The starting design was an antibody Fv set against Darcynin, a protein from the Telluria group.

Target sequence: MTLANQETLPALTGFIVVKALPAWTSLGFGEQLVLLQAHVEPVLQRYHEQVRLLMYDVEKALTSAATDIWVWESTDRAAYNQLMVDLQKTPFWGRYFEVLDMLDGARGDAIFQLSSWQFRTGVPVME

Starting Fv: VH: EVQLVESGGGLVQPGGSLRLSCAASGFLFRVYAMSWVRQAPGKGLEWVSLIDIDGSTTYADSVKGRFIISRDNSKNTLYLQMNSLRAEDTAVYYCARRGSNNALDVWGQGTTVTVSS VL: DIQLTQSPSFLSASVGDRVTITCRASQGIDDDLAWYQQKPGKAPKLLIYGASELESGVPSRFSGSGSGTEFKLTISSLQPEDFATYYCQQEDDSDRLTFGQGTRLEIK

Predicted structure:
């Protein structure tokens, strides 16, 4: 349940911009799932109370350089930093995906979120 | 292409200091842990130090307190500051990238440090 | 600290032989054991990572096996270009790396 009152702003959001490599793209879905379960799932479970992952497929929305963005929401900078250390030890860091960029930050000022205008896919939304 | 190129080696007297550099290219440097490994003439490989992506550092006991590993991510460069040098520090020093499963998957060609009177 | 002891320290074998080099850890370690080949005057080259995974570009005659305290590097049919010194390596939970003392392989 997304209880709006229980959703807090994460202390930070991390973005890992990646390009899938032939070692990954040549695999069938079942093989990819086995590798995710073997290498990524244990790392995520280690930090599940502080960090969550959202994966975005951006191949069609961006230039040919990037294929995915891994978006991390964390309540704890130290946990996030340690998760990144653990993740870079997996074959997902450099063998299956090339890491093109790594960014993180706090969500912006809430005042910008109170604007009377919202834009999505070419249609302004007024309050 | 992925490359590591060490520099800064040379001849130095015992008790002296020397700073090694390692220039990285062809990969996103700041998202990899980096290591120094040395090899004395005719001897095996000896790990020296590691700096991880969060800036944390570890050192072999033989160099702790004398050597300082650091990195400048804006210059894609790894450093090793070597102080209070001793004859047993004479070696070829390799820069290496730590990859999957804690393996060193990319190595430079090394730079030679000679500590001699 | 974890110590890695390789055996044998020196090995002489003929082209076509099957060769096995053993790396023994002083205490149990994860499967994160790596093997390197180093030819004279050159930097080491990664052969095997994760105890048994073949690095890209490494000939399939090389293989790795083992777990816990005992690991092996096998060359199934020795070639003249396999003359080199071989090292095992691990990283412990405190990010300290150790190498075995090396195994020098000569072709006769």
């Amino acid at each position: 349940m997304t209880l709006a009152n229980q959703e807090t702003l994460p202390a930070l959001t991390g973005f890992i911009v990646v390009k899938a490599l032939p070692a990954w793209t040549s695999l069938g879905f079942g093989e990819q799932l086995v590798l995710l379960q073997a290498h990524v799932e244990p790392v995520l479970q280690r930090y599940h109370e502080q960090v969550r992952l959202l994966m975005y497929d951006v191949e069609k929305a961006l230039t040919s350089a990037a294929t995915d963005i891994w978006v991390w929401e964390s309540t704890d900078r130290a946990a996030y930093n340690q998760l990144m250390v653990d993740l870079q030890k997996t074959p997902f860091w450099g063998r299956y995906f090339e890491v093109l960029d790594m960014l993180d930050g706090a969500r912006g000022d809430a005042i910008f979120q109170l604007s009377s205008w919202q834009f999505r896919t070419g249609v302004p939304v007024m309050e | 292409e992925v490359q590591l190129v060490e520099s800064g080696g040379g001849l130095v007297q015992p008790g002296g200091s020397l700073r090694l550099s390692c220039a990285a290219s062809g990969f996103l440097f700041r998202v990899y842990a980096m290591s120094w490994v040395r090899q004395a003439p005719g001897k095996g490989l000896e790990w020296v130090s590691l700096i991880d992506i969060d800036g944390s550092t570890t050192y072999a006991d033989s160099v702790k307190g004398r050597f300082i590993i650091s990195r400048d991510n804006s210059k894609n460069t790894l450093y090793l500051q070597m102080n209070s040098l001793r004859a047993e520090d004479t070696a070829v020093y390799y820069c290496a990238r730590r990859g999957s499963n804690n393996a060193l998957d990319v190595w430079g060609q090394g730079t030679t440090v000679t500590v001699s009177s | 600290d974890i110590q890695l002891t390789q055996s044998p320290s020196f090995l002489s074998a003929s082209v076509g032989d099957r060769v096995t080099i053993t790396c023994r850890a002083s205490q149990g370690i994860d499967d994160d054991l790596a093997w390197y080949q180093q030819k004279p005057g050159k930097a080491p080259k990664l052969l095997i990572y994760g105890a048994s995974e073949l690095e890209s570009g490494v000939p399939s005659r090389f293989s790795g096996s083992g777990s816990g305290t005992e690991f092996k590097l096998t060359i199934s049919s020795l070639q003249p270009e396999d003359f080199a010194t071989y090292y095992c390596q691990q990283e412990d939970d405190s990010d300290r790396l150790t190498f075995g003392q090396g195994t020098r392989l000569e072709i006769k």

The structures and binding effects that follow are model predictions, and experiments might show something different. Numbering runs sequentially along each chain; antibody residues carry VH or VL, and the rest are the target's.

CDR-H1 lay over the target's loop residue Trp93 and the strand from Val99 to Met102. CDR-H2 rested on the helix bearing Met84, Val85 and Gln88, while CDR-H3 followed Lys89 through Pro91 and reached Arg95. VL Glu91 and VL Asp95 formed salt bridges with Lys89, as VL Glu55 did with Arg95. Each mutant was compared with the parent, the best design up to that point.

We begin in CDR-H2 with VH p.Ile53Thr, where the isoleucine had nestled against Met84, Val85 and Gln88. This mutant was expected to be a much weaker binder, and it could not be placed reliably on the target. Threonine keeps the branching but is smaller and polar, so it probably covered this largely hydrophobic patch poorly.

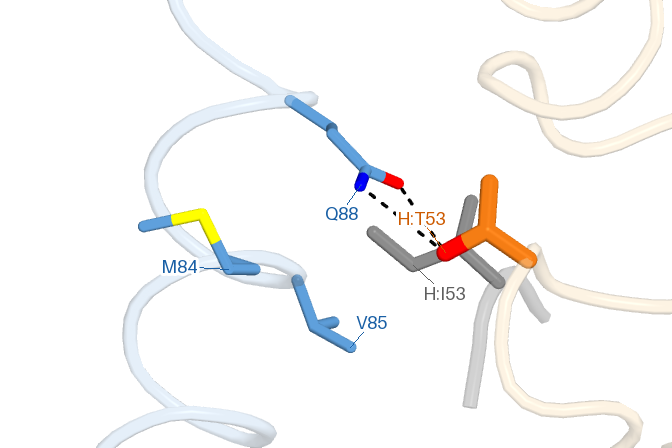
VH p.Ile53Thr beside Met84, Val85 and Gln88, with the old side chain gray, the new one orange and target residues blue. Here and below, any dashes link polar atoms that lie close in one sampled model; the text goes by what most predictions agree on, which may be fewer bonds.

In CDR-H1, VH p.Val31Ala changed a residue that touched Trp93, Val99 and Met102 and hydrogen-bonded to Trp93 through its backbone. A stronger binder was expected, and this became the parent. Alanine kept the bond and the contacts with Trp93 and Met102, though not Val99. Perhaps the smaller side chain let the loop settle more comfortably.

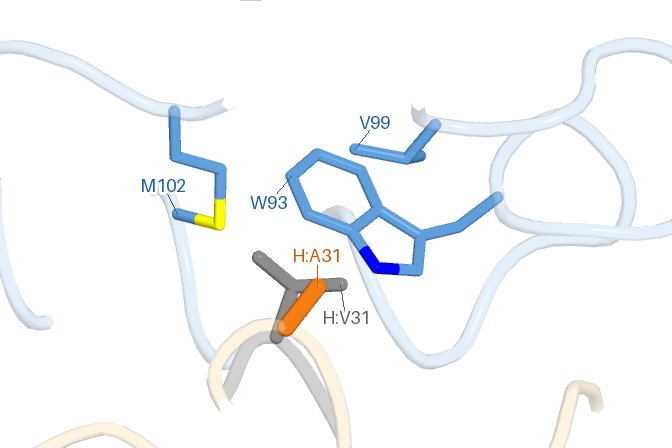
VH p.Val31Ala with Trp93, Val99 and Met102.

VH p.Asn101Met altered a CDR-H3 residue joined to Lys89 by a hydrogen bond between their backbones. The mutant was expected to be a stronger binder and was carried forward. That bond survived, and VH Asp105 gained a salt bridge with Arg95. Methionine made no new contact itself, so its benefit may have been indirect.

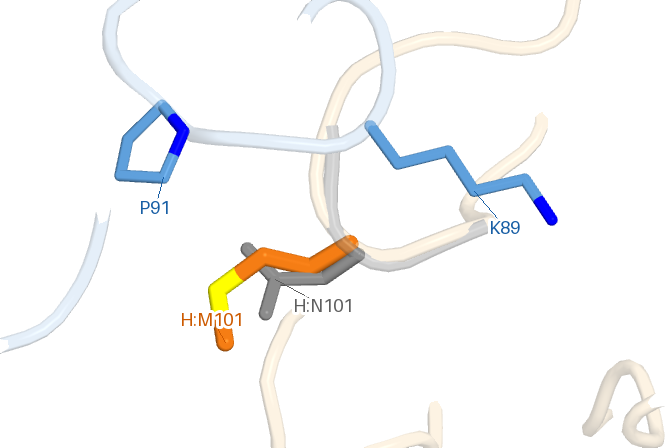
VH p.Asn101Met with Lys89 and Pro91.

VL p.Tyr49Arg replaced a framework tyrosine that leaned against Arg95. Here the expectation was a weaker binder. The new arginine put positive charge beside Arg95, which gained a salt bridge with VL Glu53 but lost its bonds to VH Ser100 and VH Asp105. Repulsion plausibly disturbed its position.

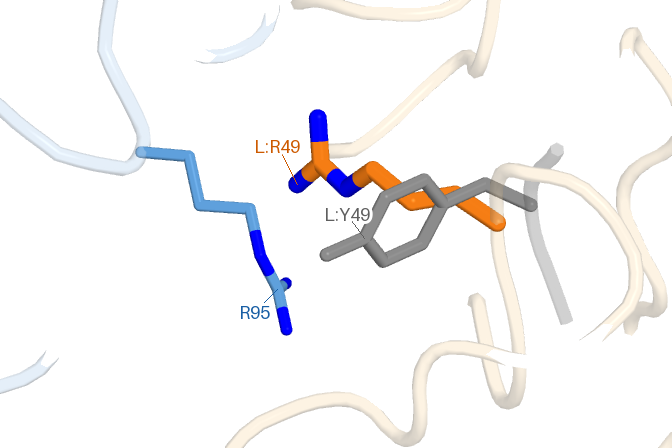
VL p.Tyr49Arg with Arg95.

Back in CDR-H3, VH p.Ser100Leu exchanged a serine that hydrogen-bonded to Arg95. The result was expected to be a far weaker binder. Leucine touched Pro91 but had no hydroxyl to offer, and Arg95 also lost VH Asp105, despite gaining a hydrogen bond from VL Tyr49. A small polar residue seemed better suited here.

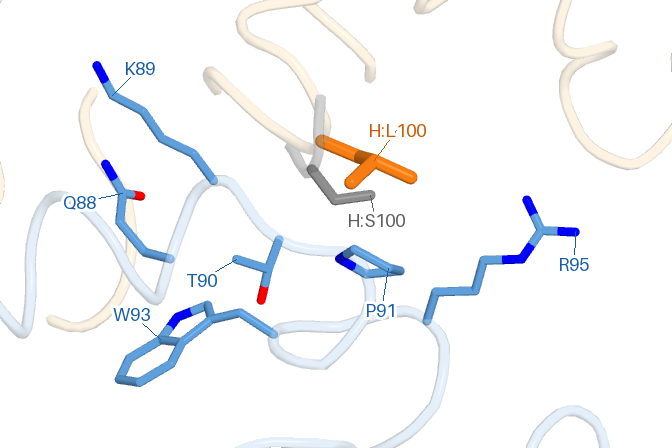
VH p.Ser100Leu with Gln88, Lys89, Thr90, Pro91, Trp93 and Arg95.

VH p.Asp52Tyr concerned a CDR-H2 aspartate that, in this parent, touched Val85 and hydrogen-bonded to Gln88. A much weaker binder was expected, and no trustworthy arrangement of the complex emerged. The ring may have been too bulky so close to the helix.

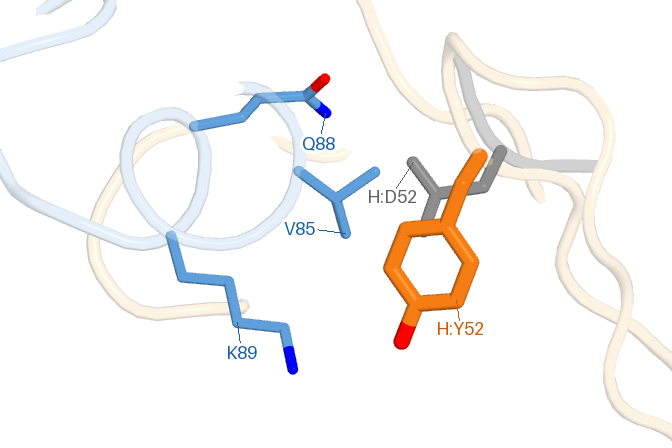
VH p.Asp52Tyr with Val85, Gln88 and Lys89.

With VH p.Leu28Tyr we return to CDR-H1, where leucine lay against Val99 and Asp101. This one was expected to be a weaker binder. Yet tyrosine spread along the strand from Val99 to Met102, hydrogen-bonding to Asp101 and the Met102 backbone. Meanwhile VH Arg30 lost its salt bridge, VH Ala31 left Met102, and VH Ser100 let go of Arg95. The added contacts apparently cost more than they brought.

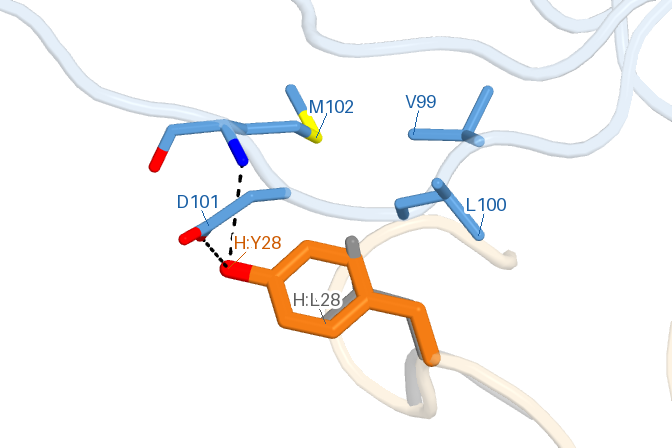
VH p.Leu28Tyr with Val99, Leu100, Asp101 and Met102.

VL p.Tyr49Leu revisited the tyrosine flanking Arg95. The mutant was expected to be a far weaker binder. Leucine only grazed Arg95, which lost its bonds to VH Ser100, VH Asp105 and VL Glu55. Together with the arginine mutant, this suggested that the flat aromatic ring helped hold Arg95 among its partners.

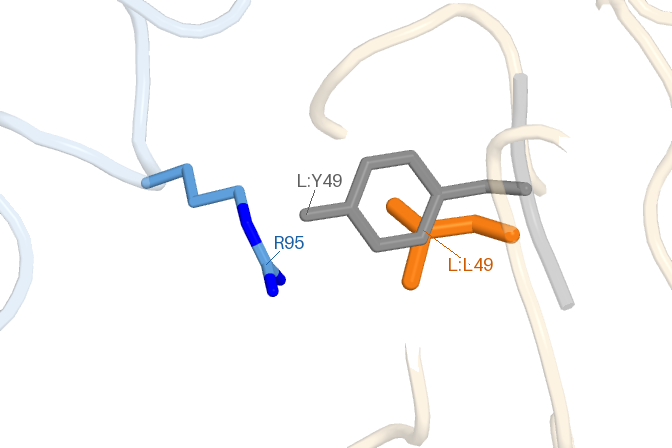
VL p.Tyr49Leu with Arg95.

VH p.Leu28Ile swapped the leucine on Val99 and Asp101 for its isomer. It was expected to be a much weaker binder. Isoleucine touched Leu100 instead, and VH Ser100 traded Arg95 for the backbones of Thr90 and Trp93. Since tyrosine also fell short, leucine's particular shape seemed to matter.

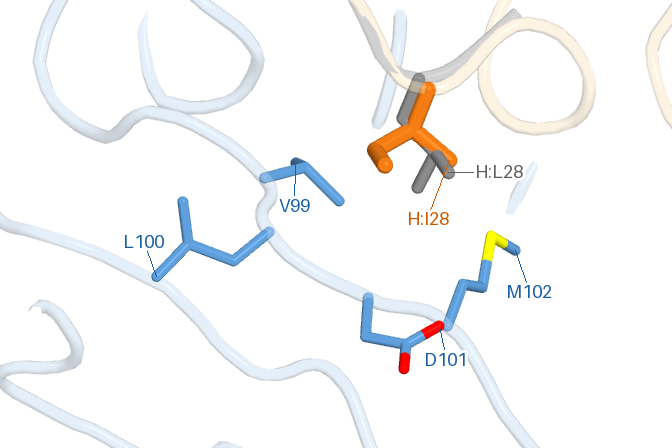
VH p.Leu28Ile with Val99, Leu100, Asp101 and Met102.

VH p.Ala31Glu changed the alanine that sat against Trp93 and Met102, its backbone bonded to Trp93. The expectation was a far weaker binder, with the antibody's placement left uncertain. Glutamate probably brought unwelcome bulk and charge into a snug hydrophobic site near the acidic Asp101.

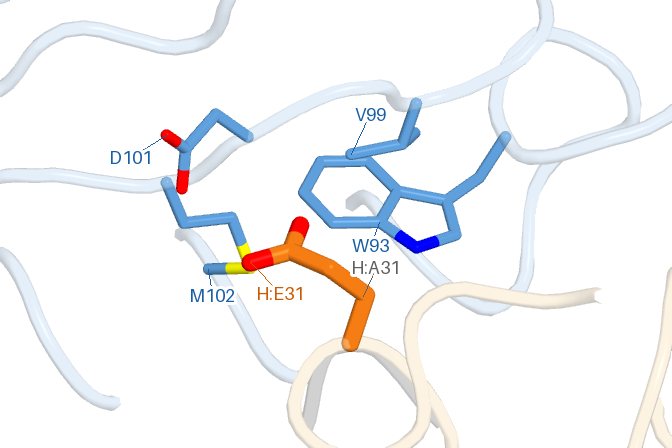
VH p.Ala31Glu, laid onto the parent's pose, with Trp93, Val99, Asp101 and Met102.

Next door, VH p.Arg30Lys replaced an arginine that formed a salt bridge with Asp101 and a hydrogen bond to the Met102 backbone. This was expected to be a comparable binder, so the parent stayed. Lysine preserved both interactions and also rested on Met102, suggesting that either long, positive side chain could serve.

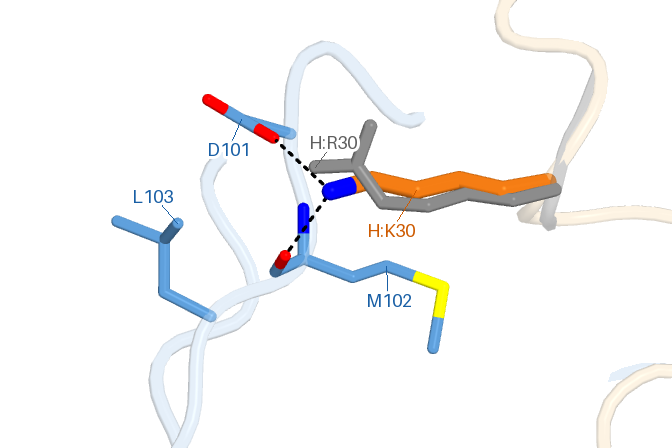
VH p.Arg30Lys with Asp101, Met102 and Leu103.

VH p.Ala103Ser involved a CDR-H3 alanine with no persistent hold on the target. Expected binding was essentially unchanged, and the parent was kept. Serine did not engage the target either, which probably explains why the hydroxyl mattered so little.

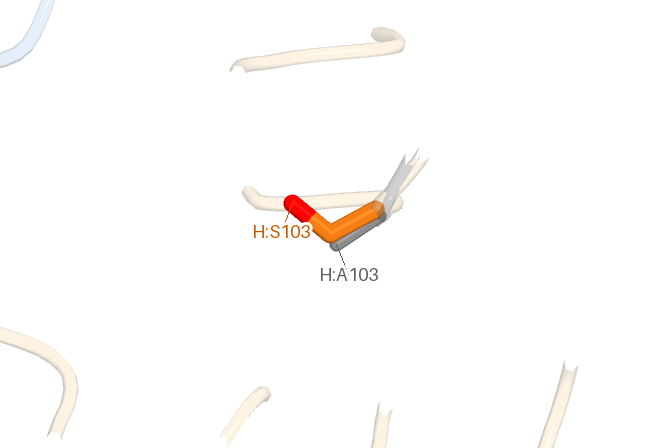
VH p.Ala103Ser, with no target residue near enough to draw.

In CDR-L2, VL p.Glu55Ser replaced the glutamate salt-bridged to Arg95. A weaker binder was expected. Short, neutral serine made no lasting contact, and Arg95 also parted from VH Ser100 and VH Asp105, though it gained a hydrogen bond from VL Tyr49. The negative charge likely helped organize this cluster.

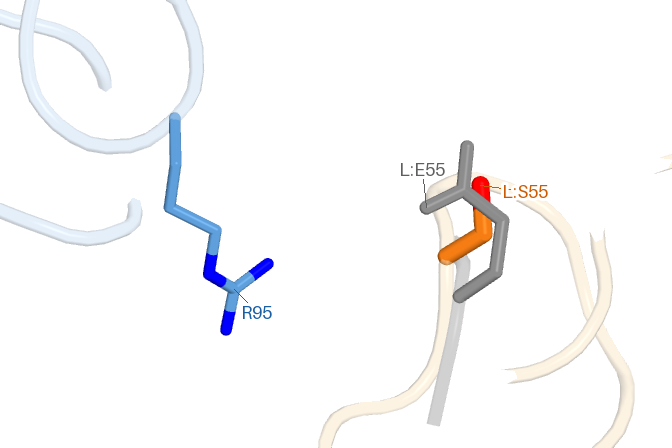
VL p.Glu55Ser with Arg95.

VH p.Asp54Asn changed a CDR-H2 aspartate that rested on Val85. This mutant was expected to be a stronger binder and became the parent. Asparagine lay against Asn81 and hydrogen-bonded to its backbone. VH Arg98 gained hydrogen bonds to Gln88, while VH Asp52 lost Val85 and Gln88, and VH Ile53 lost Gln88. Unlike a carboxylate, an amide can donate to a backbone carbonyl, which may have favored this seating.

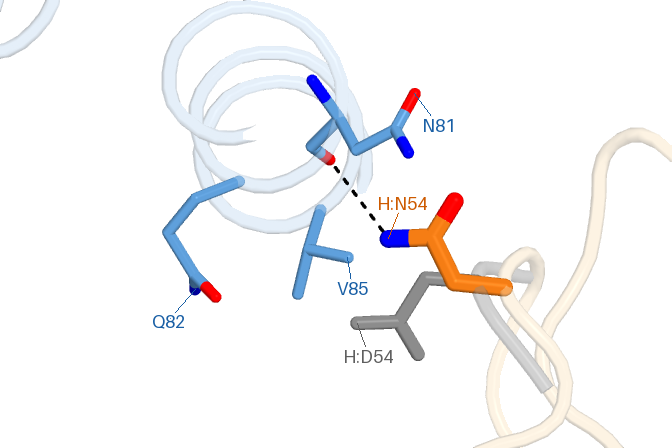
VH p.Asp54Asn with Asn81, Gln82 and Val85.

VH p.Ala31Leu replaced an alanine that now touched Trp93, Val99 and Met102, still bonded to Trp93 through its backbone. The outcome was expected to be a much weaker binder. Leucine kept Met102, but its backbone bonded to Gln88 instead, and VH Leu28 came away from Val99 and Asp101. Alanine had beaten valine, glutamate and leucine, pointing to limited room.

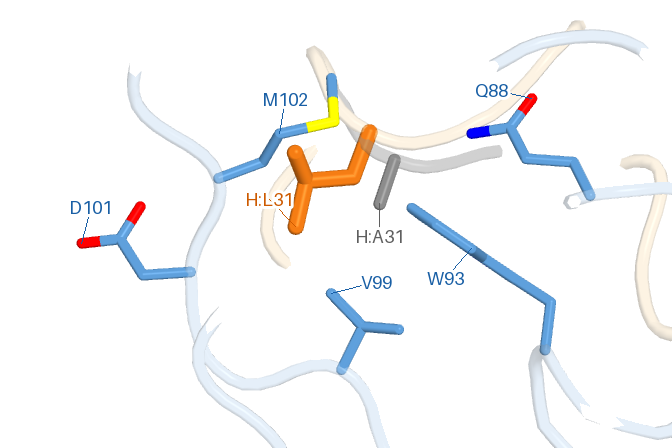
VH p.Ala31Leu with Gln88, Trp93, Val99, Asp101 and Met102.

VH p.Tyr32Gly changed the CDR-H1 tyrosine lying against Trp93. It was expected to be a weaker binder. Glycine no longer engaged the target, and VH Asn54 slipped from Asn81 back to Val85. Losing the aromatic contact, and perhaps loosening the loop, could account for this.

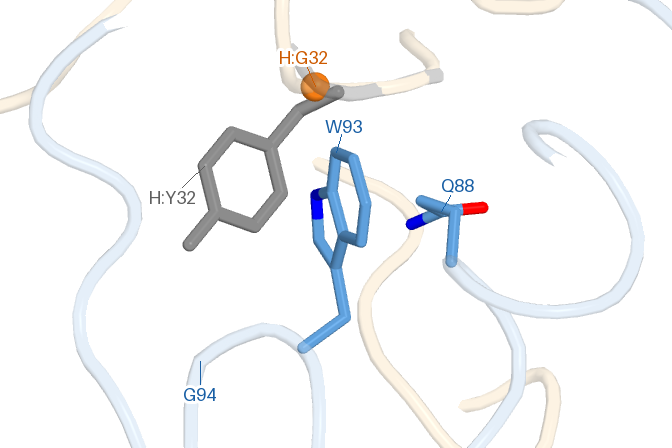
VH p.Tyr32Gly with Gln88, Trp93 and Gly94.

The best design was therefore VH p.Val31Ala + p.Asn101Met + p.Asp54Asn, with VL unchanged. It was expected to be a far stronger binder than the starting Fv, and its interface was predicted with confidence.

Final Fv: VH: EVQLVESGGGLVQPGGSLRLSCAASGFLFRAYAMSWVRQAPGKGLEWVSLIDINGSTTYADSVKGRFIISRDNSKNTLYLQMNSLRAEDTAVYYCARRGSMNALDVWGQGTTVTVSS VL: DIQLTQSPSFLSASVGDRVTITCRASQGIDDDLAWYQQKPGKAPKLLIYGASELESGVPSRFSGSGSGTEFKLTISSLQPEDFATYYCQQEDDSDRLTFGQGTRLEIK

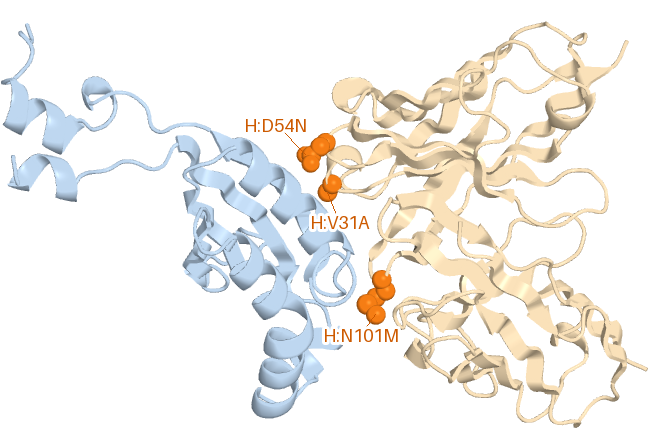
The whole final complex, with the target pale blue, the antibody pale orange and the side chains that differ from the start as orange spheres.

So what did this target want? Around Trp93 and the neighboring strand, the predictions favored leucine at VH 28, arginine or lysine at VH 30 to meet Asp101, little alanine at VH 31 and the tyrosine ring at VH 32. Along the helix, they favored hydrophobic isoleucine at VH 53 and neutral asparagine at VH 54. Arg95 was best served by serine at VH 100, tyrosine at VL 49 and glutamate at VL 55. Methionine was preferred at VH 101, where it finally also touched Pro91. Lys89 kept its acidic partners, VL Glu91 and VL Asp95, although these were never varied.

The predictions argued against bulk at VH 31, 52 and 100, a small polar residue at VH 53, and positive charge beside Arg95. Above all, they favored side chains that fitted while leaving the support for Trp93 and Arg95 in place.